User: The target is large ribosomal subunit protein uL23 from Nitrososphaeria, and the binder is a nanobody.

Target sequence: MSKEIDDNIHSIILRPYITEKTFNLIEKENKLTFIVADSASKKDVSEAIKTMYEGNVKEVNIFRTIQGKKAIIRFVKDDEARQLATRLGLV

Starting nanobody: QVKLQQSGGGLVQPGGSLRLSCAASESLLGISYWGWYRQAPGNQRELVATITERGRARYADSVKGRFTISRDNAKNTVYLQMNNLEPGDTAVYYCNLRLQRAFRPGQNYWGQGTQVTVSS

Predicted starting complex, target first:
């Protein structure tokens, strides 16, 4: 199977994570936050965002919390996080 | 609840063509990501093609140049046009819809499957 079709990317992004704080990241820092699979690396998250949501990823920060592994994605284009959040129905 | 209804498929000679369709039971809100998978007897299910919300298609090497995935958002339907079919394409084909919506885990829907048989 071709590397360009990676079935594992479907299991990387679990759900958007929206709180008052992460909403401010959307508006002020062009960042969107997701809960991701426990096994996910920065590379996995970046590829999943690029492939499934067609996002232009600039930076991914991953950290573990009590709710699970979280990824904060910073986008290349201004306002891209807000636009994606709108498409997801978050705002 | 979203249900996927497949149609198309059947028996065809090598070199022939078939078109598969997969329709969702309702309008899709959120970001939708469609795929076609296939499973031959004794084999694991394999990914054949995907198409993004904005229409970007990707293909397995084994079907590049012969298969085309497309979508019609107005009909909530994904298609797989299969040309130059080979006996190795014989399998049950499944459509898959991954739907990401606000405030919910991503949802994963499968069609019922349709048999494609390529034999002389």
């Amino acid at each position: 199977m071709s590397k360009e079709i990676d079935d594992n990317i479907h299991s990387i992004i679990l759900r958007p994570y929206i709180t008052e704080k992460t909403f401010n990241l959307i508006e002020k820092e062009n960042k969107l936050t997701f809960i991701v699979a426990d096994s996910a690396s920065k590379k996995d998250v970046s590829e999943a965002i690029k492939t499934m949501y067609e996002g232009n990823v600039k930076e991914v920060n991953i950290f573990r919390t009590i709710q699970g592994k979280k990824a904060i994605i910073r986008f290349v284009k201004d306002d891209e996080a807000r636009q994606l959040a709108t498409r997801l129905g978050l705002v | 609840q979203v249900k996927l209804q497949q149609s198309g498929g059947g028996l065809v000679q090598p070199g022939g063509s078939l078109r598969l369709s997969c329709a969702a039971s309702e309008s899709l809100l959120g970001i939708s990501y469609w795929g076609w998978y296939r499973q031959a007897p004794g084999n694991q299910r394999e990914l054949v093609a995907t198409i993004t919300e904005r229409g970007r298609a990707r293909y397995a090497d084994s079907v590049k140049g012969r298969f085309t995935i497309s979508r019609d958002n107005a009909k909530n339907t994904v298609y797989l046009q299969m040309n130059n079919l080979e006996p190795g394409d014989t399998a049950v084909y499944y459509c898959n819809l991954r739907l990401q919506r606000a405030f919910r885990p991503g949802q994963n829907y499968w069609g019922q499957g349709t048999q494609v048989t390529v034999s002389s």

Where is the site?

Model: It spans the target's helices around D7, H10, M52 and L88, the strand from L14 to P16, and loop residues such as I13, E54 and L90. All structures and binding effects here are computed, not measured. Numbering is sequential along each chain, without an antibody scheme.

User: The starting design is the running best, and it has no reliable pose to show contacts. Is CDR2 swap T52->E predicted to make binding tighter, looser or the same?

Model: Looser. The variant has no reliable pose either, so contacts cannot explain the decline.

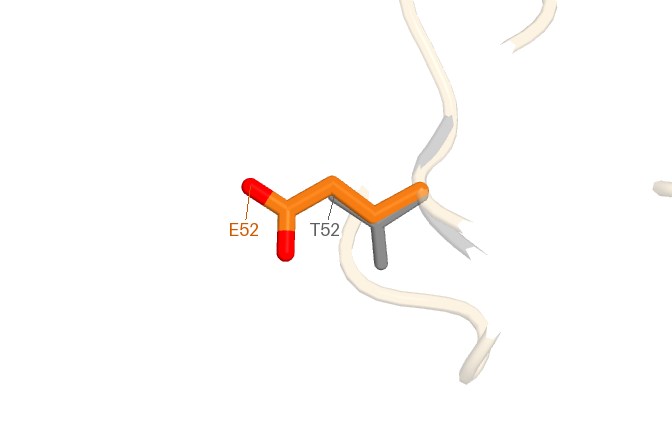
T52->E, with the old binder laid onto the new pose, the old side chain gray and the new one orange; target residues, blue in close-ups, are too distant to appear. Throughout, dashed lines are the polar contacts of just the one model drawn; a bond that most other predictions lack is treated as absent in the text.

User: If Y59->Q in CDR2, where the tyrosine's contacts are also unknown, were the only difference, would predicted binding stay the same?

Model: Yes, about the same. Q59 makes no consistent contact with the target, and the starting design stays.

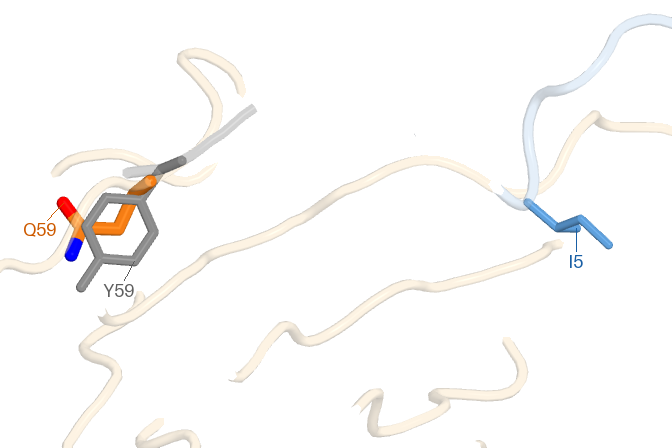
Y59->Q, with target I5.

User: Does the G106->I variant, which replaces a CDR3 glycine of unknown contacts, retain less predicted affinity than the running best?

Model: No, it holds more and becomes the running best. I106 rests against target I13 and forms a backbone-to-backbone hydrogen bond with target L14. Isoleucine is less flexible than glycine and favors an extended backbone, which may help CDR3 pair with the target's strand.

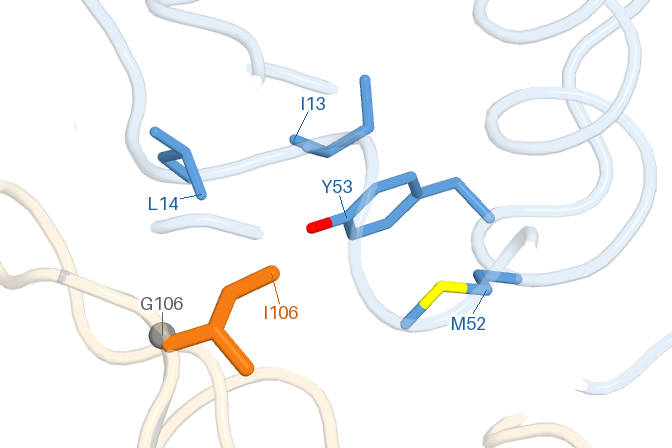
G106->I, with target I13, L14, M52 and Y53.

User: In CDR1, Y33 hydrogen-bonds to target H10 and lies against H10, T51 and M52. In CDR3, A102 shares a backbone hydrogen bond with target L88. Are Y33->N and A102->I together expected to increase affinity?

Model: No, a large decrease is expected, and the pose becomes uncertain. Asparagine may be too small to replace the ring, or isoleucine may crowd the backbone bond. Either swap could be responsible.

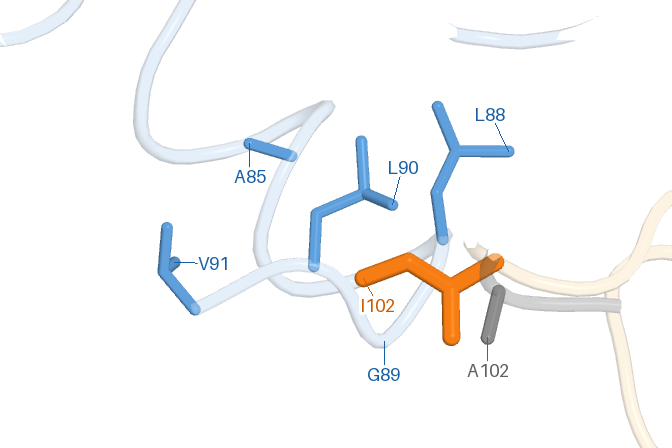
A102->I, with the variant laid onto the earlier design's pose, beside target A85, L88, G89, L90 and V91.

User: R54 in CDR2 leans on target E54 but also sits near the positive target R87. Is the R54->K variant predicted to bind less or more avidly?

Model: Far less avidly, with no dependable pose. Lysine keeps the charge, so arginine's reach or flat guanidinium group probably matters against target E54.

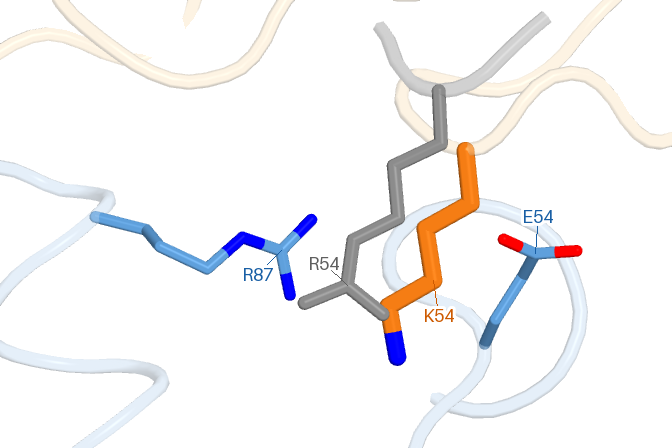
R54->K, with target E54 and R87.

User: T50 in CDR2 grazes target I5 and H10, while R104 in CDR3 brushes target L14, R15 and P16. Does T50->Q with R104->Q improve modelled binding over the running best?

Model: No, it declines sharply, and the binder cannot be placed reliably. Such faint contacts do not explain the loss or single out either swap.

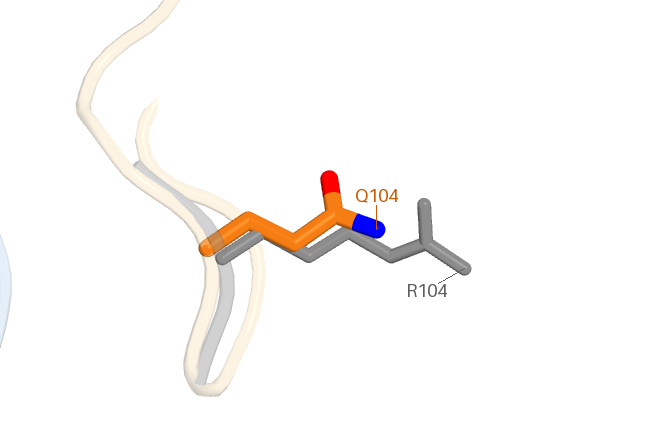
R104->Q, with no target residue near enough to draw.

User: F103 in CDR3 sits against target I18 and L90. What is the predicted verdict on F103->G: tighter, looser or the same?

Model: Looser, with the pose unresolved. Glycine removes the ring that covers these two hydrophobic residues and probably makes the loop floppier too.

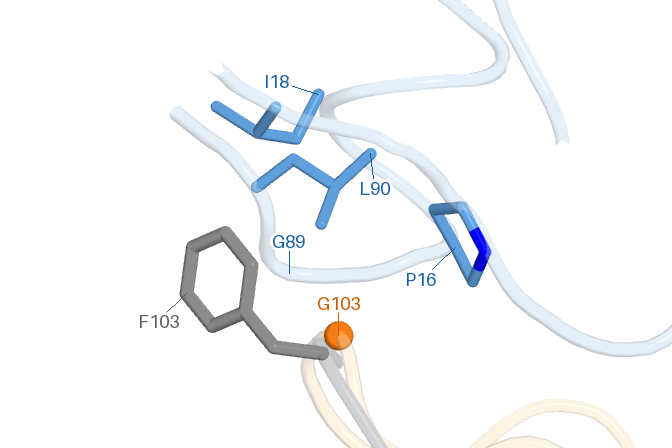
F103->G, with target P16, I18, G89 and L90.

User: In the running best, T52 touches target E54 and hydrogen-bonds to it. With T52->V as the only difference, would computed binding hold steady?

Model: No, it would fall steeply, leaving no clear pose. Valine has nearly threonine's shape but carries a methyl in place of the hydroxyl, which suggests that the hydrogen bond is important.

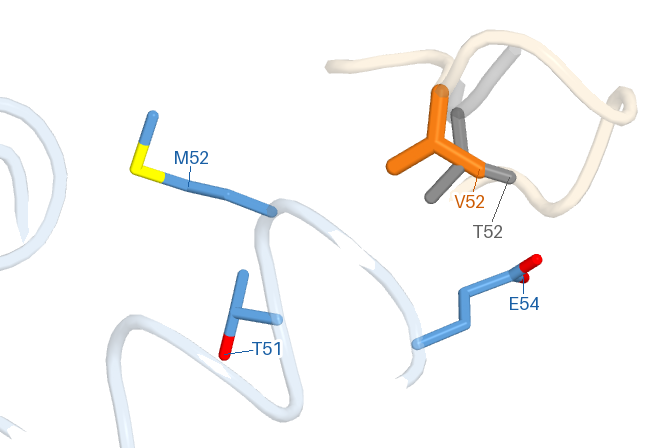
T52->V, with target T51, M52 and E54.

User: Does T50->L, at the threonine that only skims target I5 and H10, leave less predicted affinity?

Model: Yes, far less, and no pose stands out. Both variants that enlarge binder position 50 fare badly, so space there may be tight, though only this one isolates the position.

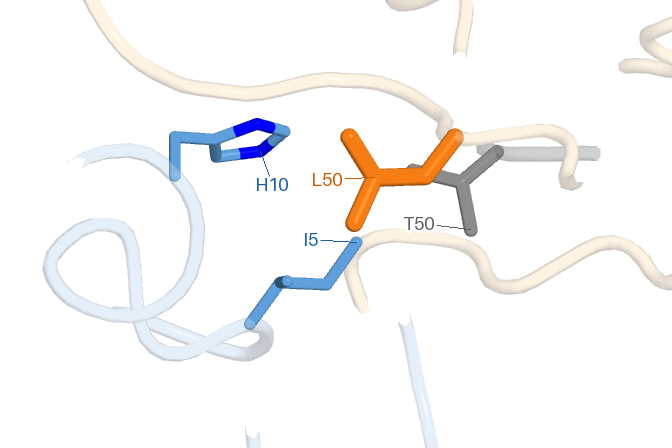
T50->L, with target I5 and H10.

User: R98 in CDR3 lies against target H10, and binder A102 has its backbone bond to target L88. Is R98->M with A102->I expected to raise affinity?

Model: No, a decrease is expected, with an uncertain pose. Methionine could plausibly keep some of arginine's packing, but its effect cannot be separated from that of the branched isoleucine.

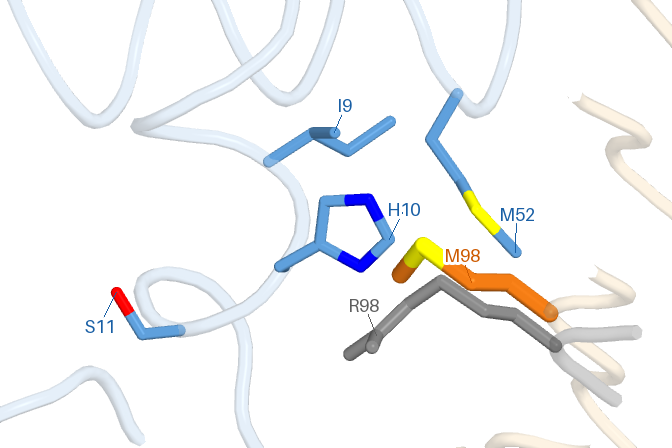
R98->M, with target I9, H10, S11 and M52.

User: Binder Y33 engages target H10, T51 and M52, while binder I106 meets target I13 and L14. With Y33->I and I106->F, is modelled binding less or more avid?

Model: Less avid, and the new contacts cannot be assigned. Losing the tyrosine's hydrogen bond may hurt, as may fitting a bulky ring beside the target's strand.

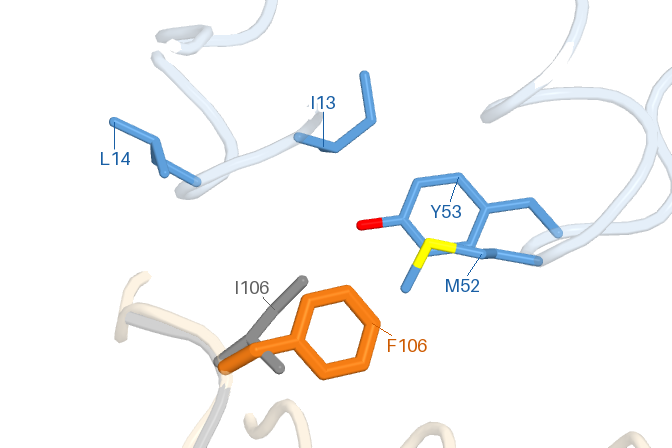
I106->F, with target I13, L14, M52 and Y53.

User: Does R98->T alone, replacing the arginine against target H10, improve predicted binding over the running best?

Model: No, it declines, and the pose is unsettled. Threonine is probably too short to cover the histidine as arginine does.

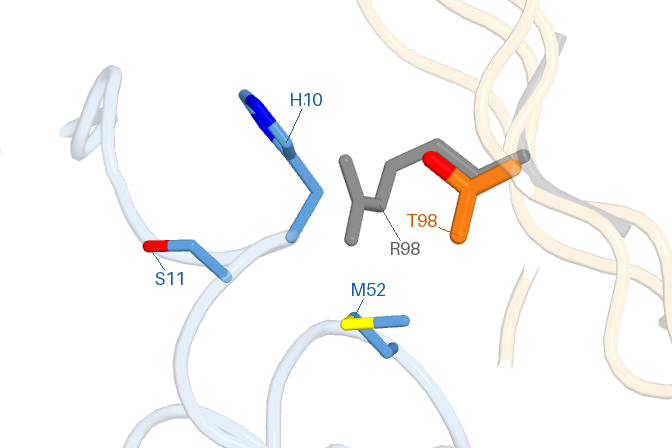
R98->T, with target H10, S11 and M52.

User: Q100 in CDR3 nestles among target P16, Y53 and L88 and hydrogen-bonds to that tyrosine. Is the prediction for Q100->L tighter, looser or the same?

Model: Much tighter, making this the running best. L100 keeps all three neighbors without the hydrogen bond. Binder A102 gains packing against target L88 and L90, while binder I106 loses it against target I13. This largely nonpolar patch seems to prefer a hydrocarbon to an amide, which is costly to strip of water.

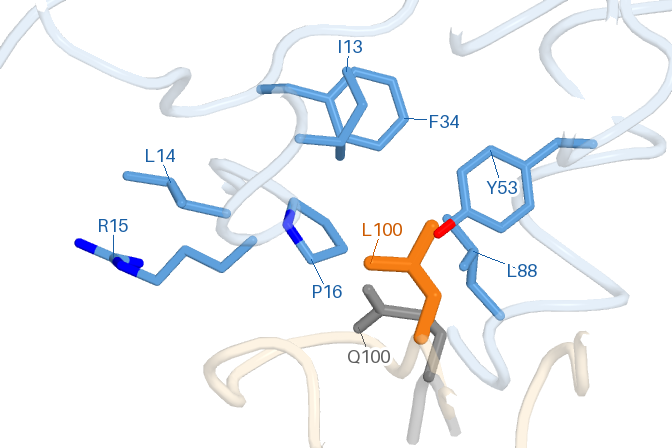
Q100->L, with target residues including I13, P16, F34, Y53 and L88.

User: N96 in CDR3 has no persistent target contact. If N96->R were the only change, would predicted binding stay the same?

Model: Yes, roughly. R96 finds no steady partner either, and binder R58 loses its hydrogen bond to target T51. The running best is unchanged.

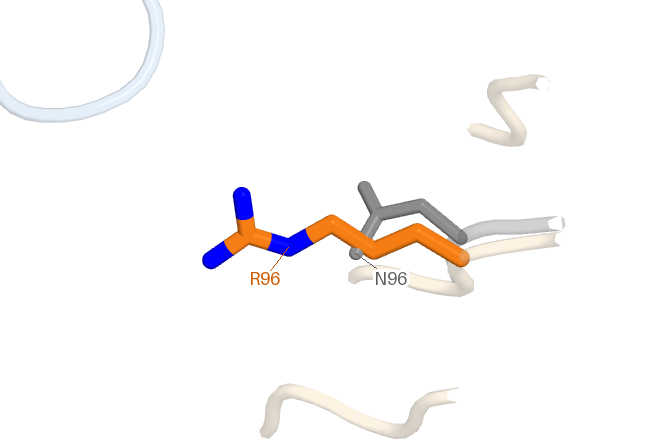
N96->R, with no target residue close enough to show.

User: Binder A102 now touches target L88 and L90, besides making its backbone bond. Does the A102->L variant retain less computed affinity?

Model: No, about the same, so alanine stays. L102 keeps the bond and touches target P16, I18, L88, G89 and L90, but binder F103 loses contact with target L90. The two neighbors may simply be competing for one surface.

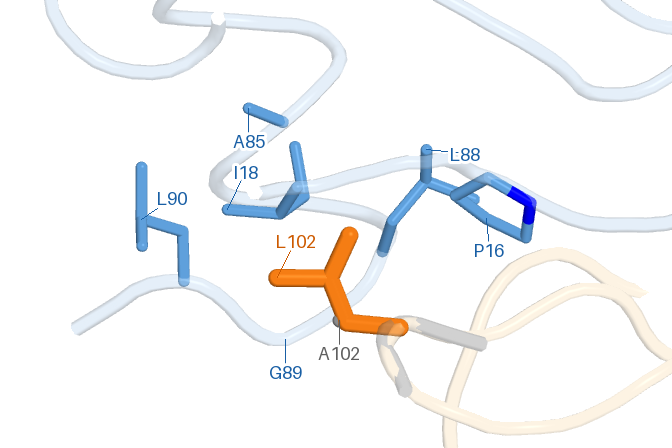
A102->L, with target P16, I18, A85, L88, G89 and L90.

User: Binder N96 still lacks a steady partner, and binder R98 rests on target H10. Are N96->R and R98->L together expected to increase affinity?

Model: Yes, an increase is expected, and both enter the running best. R96 forms a salt bridge with target D7, and L98 covers target H10 and M52. Binder T50 gains packing against target I5, while binder A102 loses it against target L88. Since N96->R alone changes little, the gain appears to need R98->L. Leucine may supply packing that threonine cannot, while removing a nearby positive charge that kept R96 from its partner.

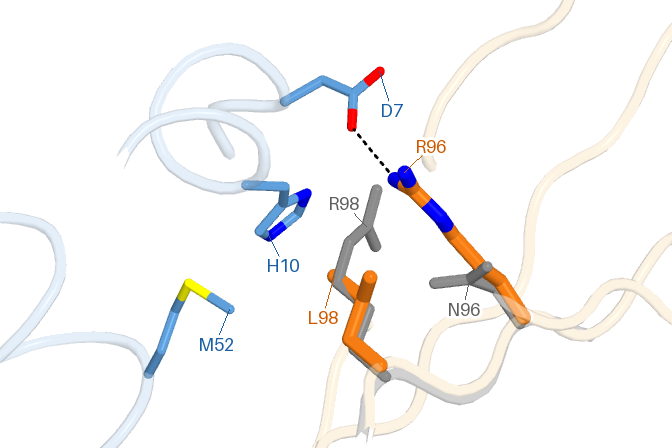
R98->L and N96->R, with target D7, H10 and M52.

User: Binder Y33 hydrogen-bonds to target H10 and touches H10 and M52, while binder L100 sits among target I13, P16, Y53 and L88. Is Y33->S with L100->H predicted to bind less or more avidly?

Model: Far less avidly, without a trustworthy pose. Serine lacks tyrosine's reach, and histidine puts a polar ring into a hydrophobic patch. Either or both could account for the loss.

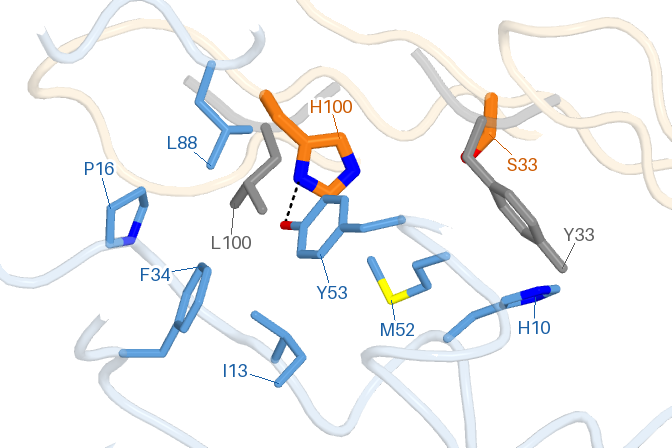
L100->H and Y33->S, with target H10, I13, P16, F34, M52, Y53 and L88.

User: Binder T52 hydrogen-bonds to target E54, and binder A102 bonds to target L88's backbone and touches target L90. Does T52->Q with A102->S improve modelled binding?

Model: No, it declines greatly, and the pose shifts. Q52 touches target E54 without the hydrogen bond, while S102 keeps the backbone bond but loses target L90. Binder Y33 leaves target H10 for D6 and I9, binder Y37 loses its packing against target D7, and binder I31 picks up target M52. The damage fits a need for threonine at 52, though the serine may contribute.

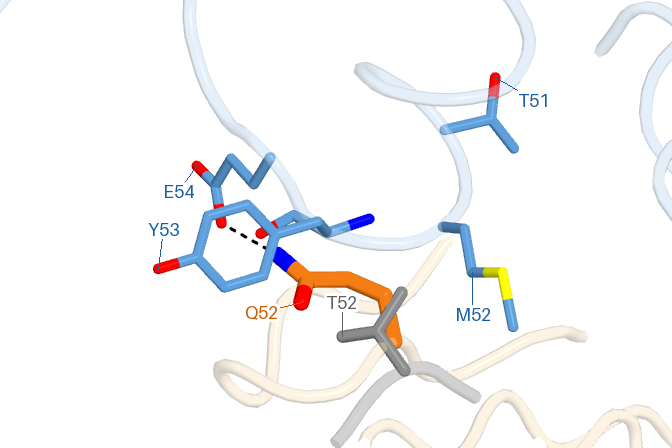
T52->Q, with target T51, M52, Y53 and E54.

User: Which design is best overall?

Model: The one carrying G106->I, Q100->L, N96->R and R98->L. It is predicted to bind far better than the start, and its interface is modelled with confidence.

Final sequence: QVKLQQSGGGLVQPGGSLRLSCAASESLLGISYWGWYRQAPGNQRELVATITERGRARYADSVKGRFTISRDNAKNTVYLQMNNLEPGDTAVYYCRLLLLRAFRPIQNYWGQGTQVTVSS

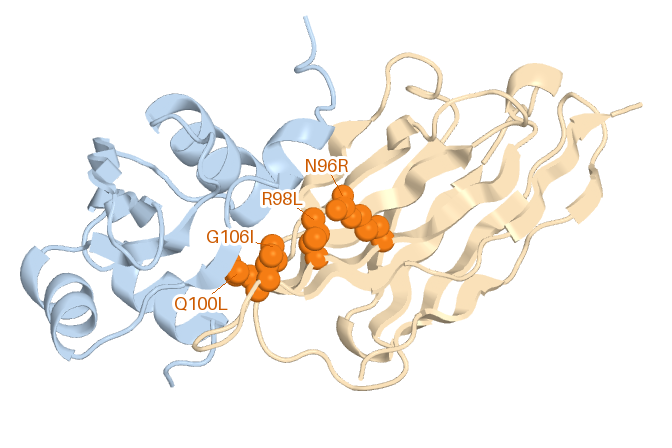
The whole final complex, with the target pale blue, the binder pale orange and the side chains that differ from the start as orange spheres.

User: What does this target want from a binder?

Model: The predictions favor a hydrophobic CDR3: leucine at 100 among target I13, P16, Y53 and L88, leucine at 98 over target H10 and M52, and phenylalanine at 103 against target I18 and L90. Backbone hydrogen bonds hold the loop too, from I106 to target L14 and from A102 to target L88. Alanine suffices at 102.

Around that core they favor specific polar partners: tyrosine at 33 for target H10, threonine at 52 and arginine at 54 for target E54, and, alongside L98, arginine at 96 for target D7. The case for Y33 rests on its contacts and on paired swaps. Untested binder positions also take part, including I31 against target L84 and L88, E53 in a salt bridge with target R87, and framework Y37 and L47 at target D7 and H10.

The predictions argue against enlarging binder T50, removing the hydroxyl of T52, trading R54 for lysine, shortening 98 to threonine, stripping the ring from 103, or leaving a polar side chain at 100.